User: The target is a glutaredoxin from Pentapetalae.

Target sequence: MGTDVKLRADSAIDRLVKENKVVAFIKGSRSAPLCGFSQRVVGILENQGVDYESVDVLDEGYNSGLRETLKKYSNWPTFPQIFVNGELLGGFDILSSMQEKGELSSLSKK

Starting antibody Fv, with each chain numbered sequentially: VH: QVQLQQSGPELVKPGASVKISCKASGYIFIAFFMSWVKQRPGEGPEWIGRIYPYNGDTSSTGKFKDKATLTADKSSNTAYIHLSSLTSEDSAVYFCARDSPTHGLTYWGQGTTLTVSS VL: DIQMTQSPASLSASVGEAVTITCRLSENVGRGLAWYQQKQGKSPQLLVYRASNLKEGVPSRFSGSGSGTQFSLKINSLQPEDFGTYYCQHISRTPLTFGGGTKLEIK

Predicted complex (target, then binder):
Amino acid sequence: MGTDVKLRADSAIDRLVKENKVVAFIKGSRSAPLCGFSQRVVGILENQGVDYESVDVLDEGYNSGLRETLKKYSNWPTFPQIFVNGELLGGFDILSSMQEKGELSSLSKK
Amino acid sequence: QVQLQQSGPELVKPGASVKISCKASGYIFIAFFMSWVKQRPGEGPEWIGRIYPYNGDTSSTGKFKDKATLTADKSSNTAYIHLSSLTSEDSAVYFCARDSPTHGLTYWGQGTTLTVSS
Amino acid sequence: DIQMTQSPASLSASVGEAVTITCRLSENVGRGLAWYQQKQGKSPQLLVYRASNLKEGVPSRFSGSGSGTQFSLKINSLQPEDFGTYYCQHISRTPLTFGGGTKLEIK
């Protein structure tokens, strides 16, 4: 069972993605996603029972500027962004393709 | 555990074409770009381009645009580089490498030596 | 295309010494720079990503630093297995060009 995480700095992104096997940067929280793609990603991860940390990139109180920082950090322009073992895996489209091919179990091991 | 296994060495005549393969295992093939790198003897590596196996999108260095075509087969987890109209300038070792936007070229194939000889 | 100037082009040093290799870029890439080691007859291997993060398994005697247009790779207390050629590469936008290399030889 993962948690919602609050971030304020670029160096904290490095630490979070290195220290947690799966990190999901989403719009909204895991209990209340704020966009359709974030909601579908959360649904996939929860249904598979993946242990992941979530970060709300729209939380300007705790994560001010995080969305733009992450785009530069990951070289990826859209959200959600899913990191696995410190590397960007992709967003909803990649997770959906993995689900269709029966590959989601790789997110639960290691 | 991540492995990139390239096809064997090629000896070809000028003007011919060649296709080099790179079979990936140990990771989610469609999730990462695959880069191709050329290295002539005594020279540094030169980035050719990369492909996103998820959707087939490619980008390449301009000098290779008409020389190299990158493809990927999602069903066999294999990436390919097709080199056309070969000349002696194309004699080199060609590498595939898993390309992570955050980490660079994280795992490399063993290389494929191409010799173009008249 | 981002031009990459790597210096020195070659370097001789003794086991136990420290060396520094630099990479200068014509454009700002933030922290989007990687360092590779290539031993004779082998594929390059990633050492450092995002300017200062060591790839898993890389010895702590290696360290990277810098941002923007100037970057350094430092090797403390050189070991015999450290000789070879070192390359920088930017990863911020295509084409993902490499530096010209630094050949590190043992005295």

All structures and binding effects here are computed predictions, not measurements.

What does heavy F32I, in CDR-H1, do?

Advisor: It scores below the starting design. Heavy F32 lies against target E87, and isoleucine replaces its flat ring with a shorter, branched side chain. The variant cannot be placed reliably on the target, so loss of the ring contact is only a possible explanation. Phenylalanine stays.

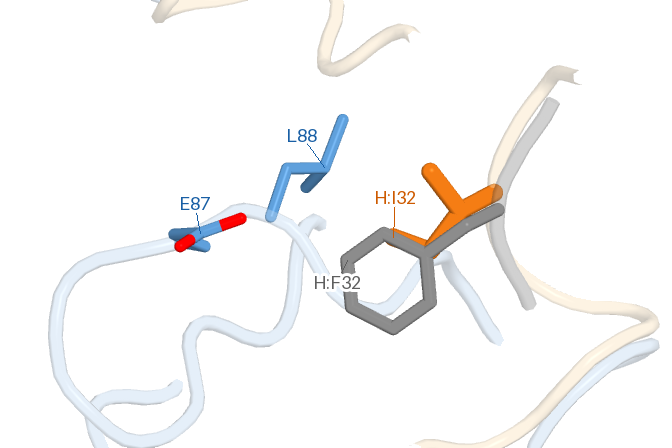
Heavy F32I beside target E87 and L88, with the old side chain in gray, the new one in orange and target residues in blue. Here and below, any dashes link polar atoms that lie close in one sampled model; only those that persist from model to model count as bonds in the text.

User: How about light I91L, in CDR-L3?

Advisor: The calculation disfavors it, so isoleucine is kept. Both residues hydrogen bond to target N75 through their own backbone, and that unchanged contact does not explain the drop.

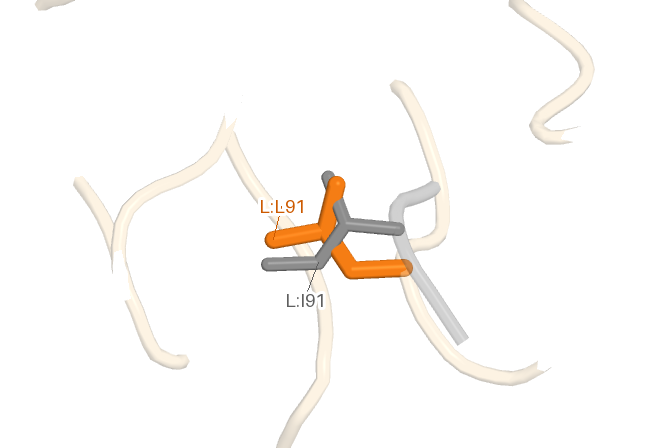
Light I91L, with no target residue near enough to draw.

User: And heavy I28V, in CDR-H1?

Advisor: It scores about level with the start and is not adopted. Heavy I28 rests against target L89, M98 and E103, while the smaller valine keeps only M98. Elsewhere, heavy Y54 gains a hydrogen bond to target D93 and heavy T102 loses its packing with target Y73. The gain may offset the losses.

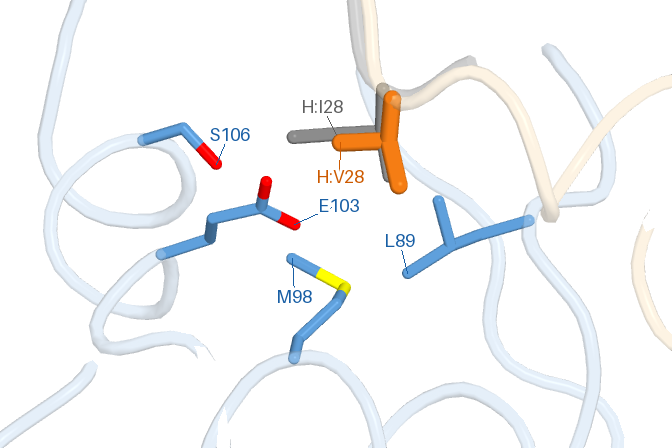
Heavy I28V with target L89, M98, E103 and S106.

User: What happens with heavy I30G, in the same loop?

Advisor: This mutation is predicted to impair binding. Heavy I30 makes a hydrophobic contact with I94 on a target helix, which glycine only grazes. Removing the side chain probably costs useful packing and may also loosen the loop. The start remains the running best.

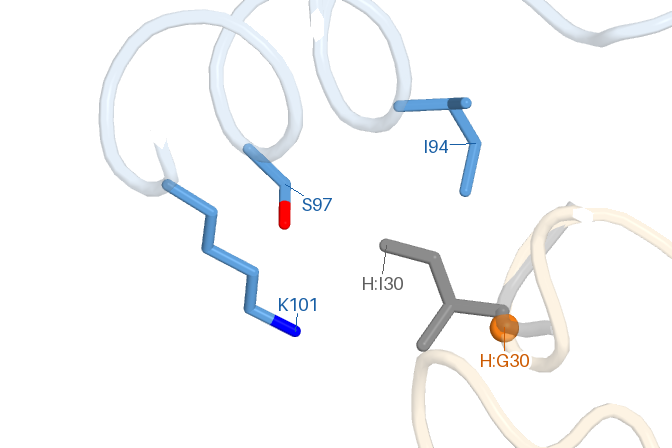
Heavy I30G near target I94, S97 and K101.

User: What about light R31K, in CDR-L1?

Advisor: The calculation sees little difference, and arginine stays. Light R31 forms a salt bridge with target D14, whereas lysine, despite sharing its charge, merely brushes target D10. Heavy T102 also loses contact with target Y73. The result suggests that this particular bridge is dispensable.

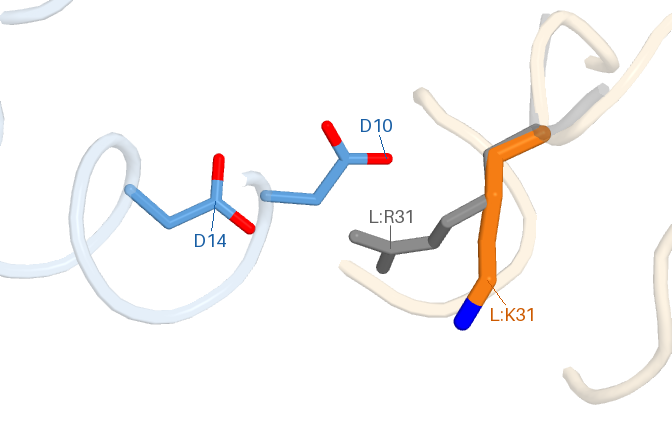
Light R31K alongside target D10 and D14.

User: How does heavy T102W, in CDR-H3, fare?

Advisor: It underperforms badly in silico and is dropped. Heavy T102 nestles against target Y73, S74 and F83. With tryptophan there is no trustworthy model of the complex, so its contacts are unknown, but a plausible inference is that the large indole cannot fit where threonine does.

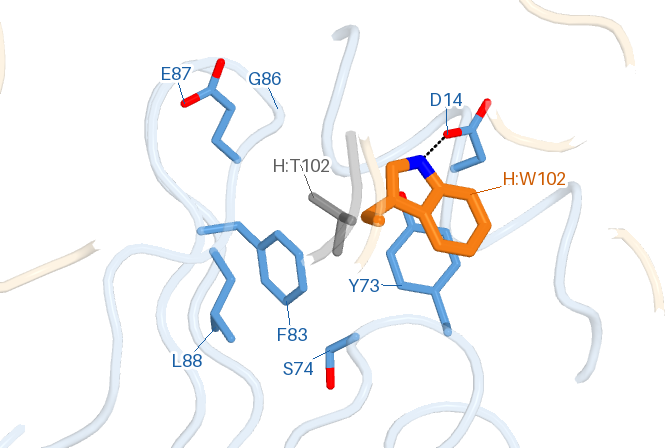
Heavy T102W among target residues including Y73, S74, F83 and E87.

User: What does heavy I30Y do?

Advisor: It scores far above the start and becomes the running best. Tyrosine keeps isoleucine's contact with target I94, extends the packing to S97 and K101, and hydrogen bonds to target E103 and the backbone of M98. Next door, heavy A31 shifts from target L89 to I94. A ring tipped with a hydroxyl seems well matched to this partly hydrophobic, partly polar helical surface. The order of glycine, isoleucine and tyrosine fits the idea that covering more of it helps.

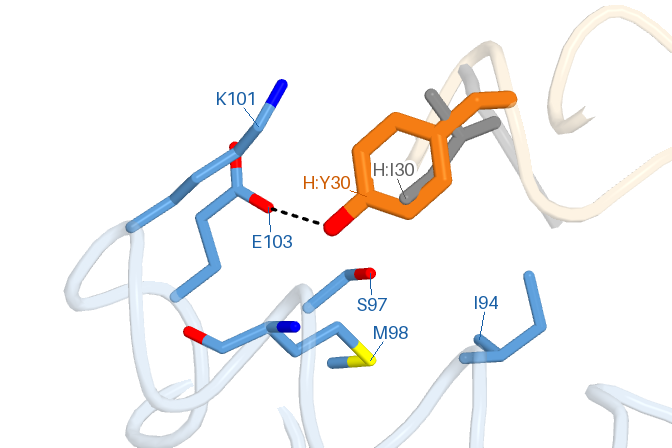
Heavy I30Y with target I94, S97, M98, K101 and E103.

User: On that background, what about heavy P101S, in CDR-H3?

Advisor: The calculation favors it, and it joins heavy Y30 in the running best. Proline only skims target S74 and N75. Serine hydrogen bonds to the backbone of S74, while its own backbone bonds to N75. It supplies both a hydroxyl and a backbone NH that proline lacks, which probably lets the loop pair better with this polar stretch.

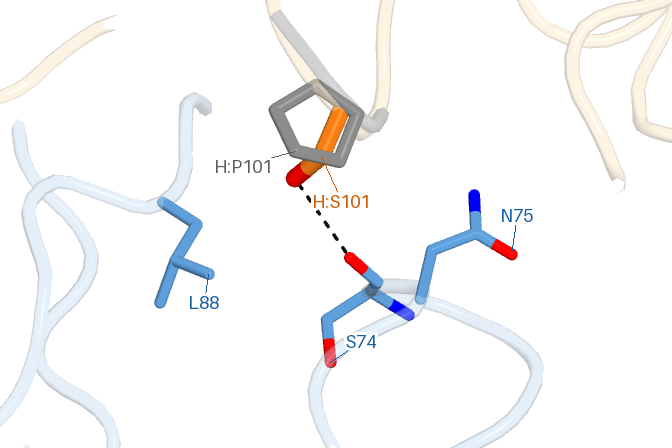
Heavy P101S next to target S74, N75 and L88.

User: And light Y49D, in the framework?

Advisor: It is expected to hurt severely, so tyrosine stays. Light Y49 has only a glancing contact with target K18, and aspartate turns this into a salt bridge. Heavy H103 also gains a hydrogen bond to target D14, and light R31 meets target D10. However, heavy S100 and H103 both let go of target E87, and heavy T102 leaves target F83. The new contacts apparently cannot make up for this disturbance of CDR-H3.

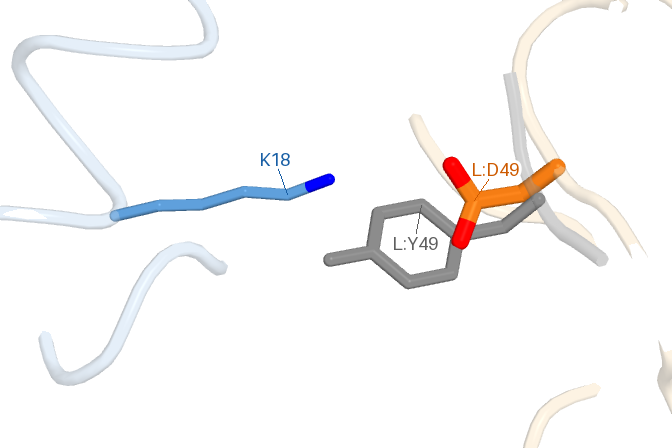
Light Y49D beside target K18.

User: What comes of heavy Y52H, in CDR-H2?

Advisor: Predicted binding is essentially unchanged. Histidine leans on target W76 just as tyrosine does, and heavy S100 adds some packing with target E87. Either aromatic ring seems adequate here, and the running best keeps tyrosine.

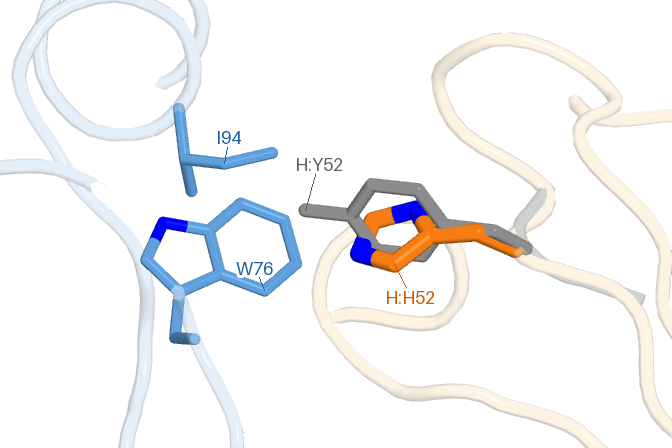
Heavy Y52H with target W76 and I94.

User: How does light I91T compare?

Advisor: It scores on a par with the running best and is not carried forward. The backbone hydrogen bond to target N75 persists. Threonine and isoleucine both branch at the beta carbon, unlike the disfavored leucine, so that shape may support the loop, though the contacts do not show it.

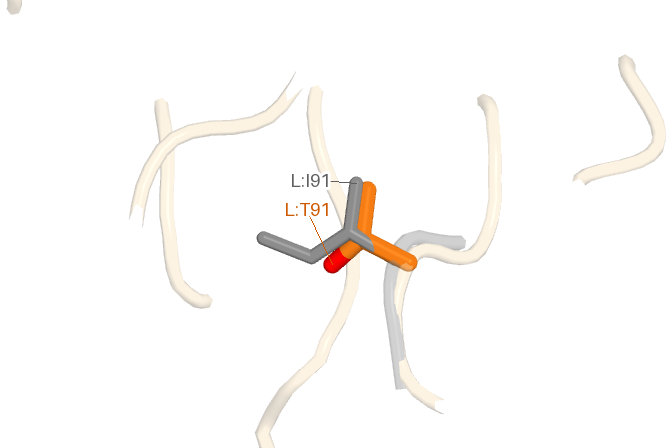
Light I91T, without any target residue in drawing range.

User: What about heavy S101W?

Advisor: This variant underperforms in silico, and serine is retained. Tryptophan preserves the backbone bond to target N75 and adds packing against W76 and L88, while light R31 picks up target D10. But serine's hydrogen bond to the backbone of target S74 is gone. Proline lacks that bond too, suggesting it matters more here than extra hydrophobic surface.

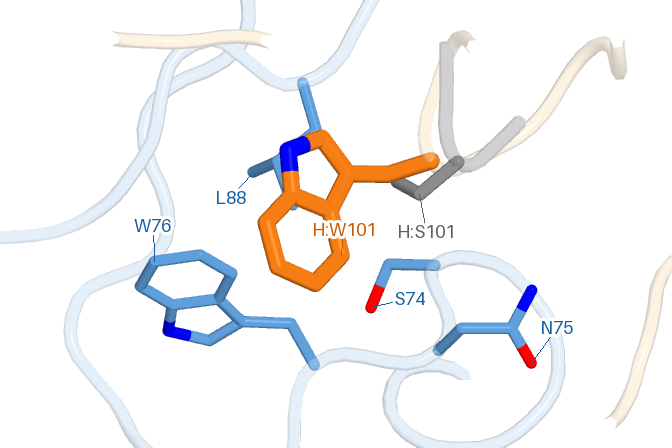
Heavy S101W amid target S74, N75, W76 and L88.

User: And heavy F32L?

Advisor: It is disfavored by the calculation and set aside. Phenylalanine sits against target E87, whereas leucine hardly reaches E87 or L88. With isoleucine also scoring lower, hydrophobicity alone appears insufficient, and the ring's size or flatness may be what counts.

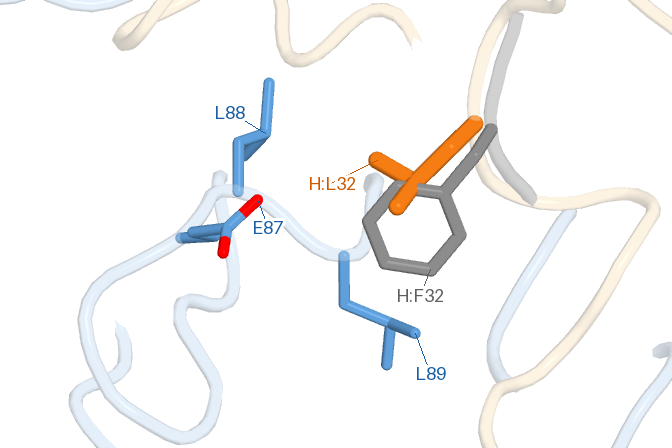
Heavy F32L near target E87, L88 and L89.

User: What is the effect of heavy D57E, in CDR-H2?

Advisor: It is neutral in silico, so aspartate remains. Neither acidic side chain makes a lasting contact with the target, which fits the indifference to length. Light R50 loses its salt bridge to target D10 at no evident cost.

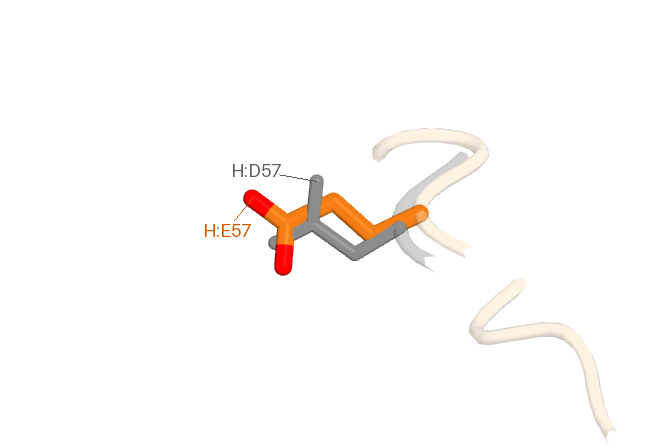
Heavy D57E, with no target residue close enough to show.

User: How about light N53F, in CDR-L2?

Advisor: This mutation is predicted to improve binding and enters the running best. Asparagine hydrogen bonds to target K18. Phenylalanine gives that up and lies across target D10, S11 and D14. Even a polar helix offers carbon atoms for a ring to cover, and this broader contact may be worth more than a hydrogen bond that competes with water.

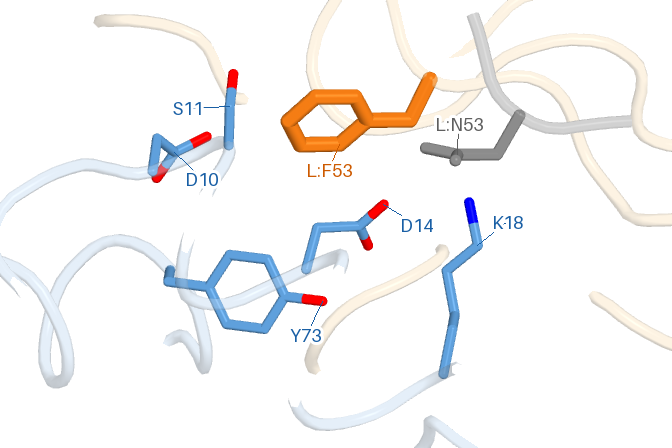
Light N53F with target D10, S11, D14, K18 and Y73.

User: With that in place, what does light Y49E do?

Advisor: It scores far below the running best and is discarded. In this background, light Y49 both rests on target D14 and hydrogen bonds to it. Glutamate forms a salt bridge with target K18 but brings its negative charge close to D14. Heavy I28 and A31 also lose target L89, and light S92 loses its backbone bond to target N75. Repulsion may contribute, but what both acids at this position share is a bridge to K18 accompanied by losses elsewhere, hinting at a shift in how the antibody sits.

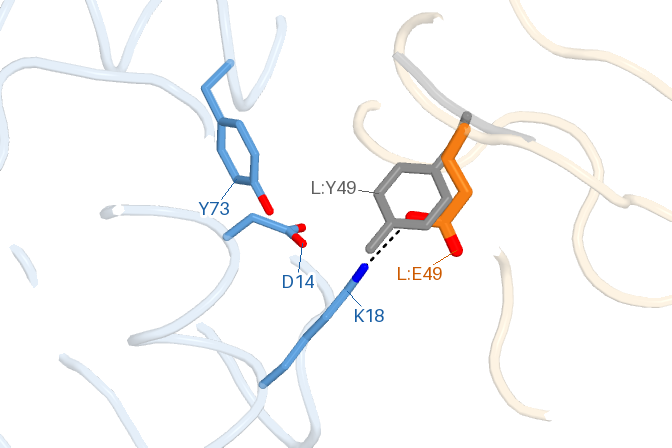
Light Y49E beside target D14, K18 and Y73.

User: What does heavy F32L do now that light F53 is present?

Advisor: Again it is expected to hurt, and phenylalanine stays. Here heavy F32 only brushes target E87, L88 and L89, and leucine brushes the first two. The clearer change is that heavy I28 and A31 both come away from target L89. The ring may therefore help by holding CDR-H1 in shape for its neighbors.

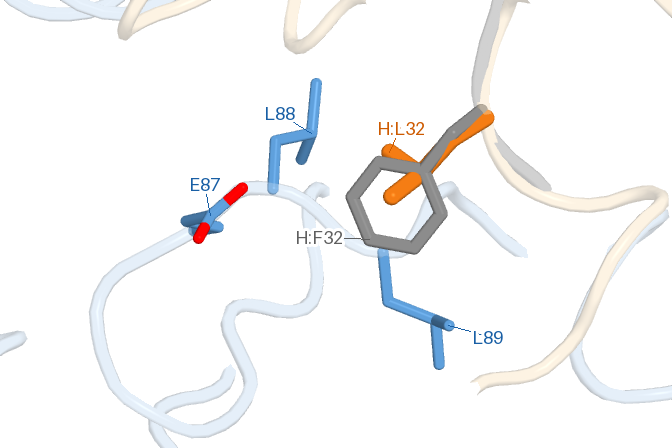
Heavy F32L alongside target E87, L88 and L89.

User: And heavy S101T?

Advisor: The calculation rates it about equal, leaving serine in place. Threonine keeps the hydrogen bond to the backbone of target S74 and makes a backbone bond to N75, which serine lacks in this background. Meanwhile, light S92 loses its bond to target N75 and heavy I28 loses target L89. The tie is consistent with a small hydroxyl side chain being the useful feature.

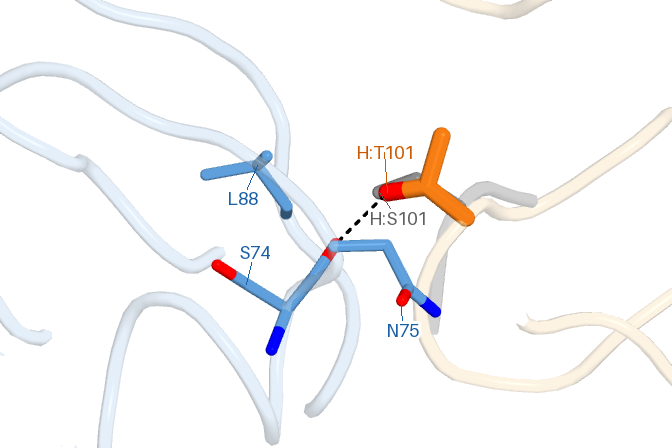
Heavy S101T next to target S74, N75 and L88.

User: Which design is best overall?

Advisor: The one carrying heavy I30Y, heavy P101S and light N53F. It far outperforms the start in silico, and its interface is modelled with confidence.

Final sequence: VH: QVQLQQSGPELVKPGASVKISCKASGYIFYAFFMSWVKQRPGEGPEWIGRIYPYNGDTSSTGKFKDKATLTADKSSNTAYIHLSSLTSEDSAVYFCARDSSTHGLTYWGQGTTLTVSS VL: DIQMTQSPASLSASVGEAVTITCRLSENVGRGLAWYQQKQGKSPQLLVYRASFLKEGVPSRFSGSGSGTQFSLKINSLQPEDFGTYYCQHISRTPLTFGGGTKLEIK

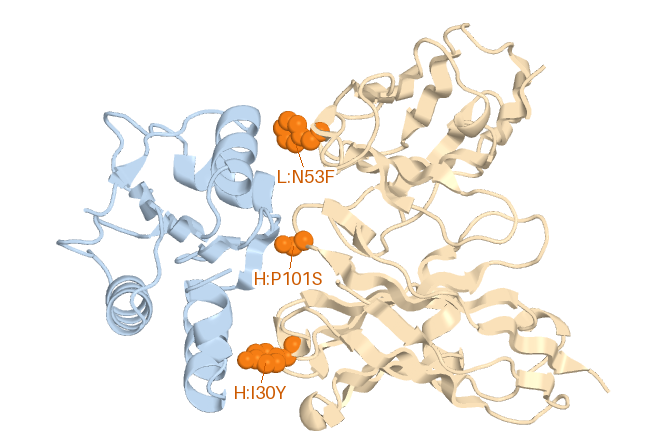
The whole final complex, with the target in pale blue, the antibody in pale orange and side chains that differ from the start as orange spheres.

User: What does this target want from a binder?

Advisor: On the helical surface from target I94 to E103, the predictions favor tyrosine at heavy 30, where it can both pack and hydrogen bond. Heavy I28, A31 and Y54 add packing nearby, and phenylalanine is preferred at heavy 32, perhaps as a support for the loop.

Around target Y73 to W76, they favor small hydroxyl side chains in CDR-H3: serine or threonine at heavy 101 and threonine at heavy 102. Target W76 is met by heavy F33 and a ring at heavy 52, and target N75 by the backbone of light 91 and 92, with a beta-branched residue preferred at 91. Heavy R98, S100 and H103 gather around target E87, although no variant tests them directly.

Along the helix bearing target D10 and D14, the predictions favor phenylalanine at light 53 and tyrosine at light 49, with light R31 and R50 supplying positive charge. They argue against acids at light 49, tryptophan at heavy 101 or 102, proline at heavy 101, glycine at heavy 30, leucine or isoleucine at heavy 32, and leucine at light 91. A new salt bridge or a larger side chain is not expected to help if it displaces the contacts that carry the interface.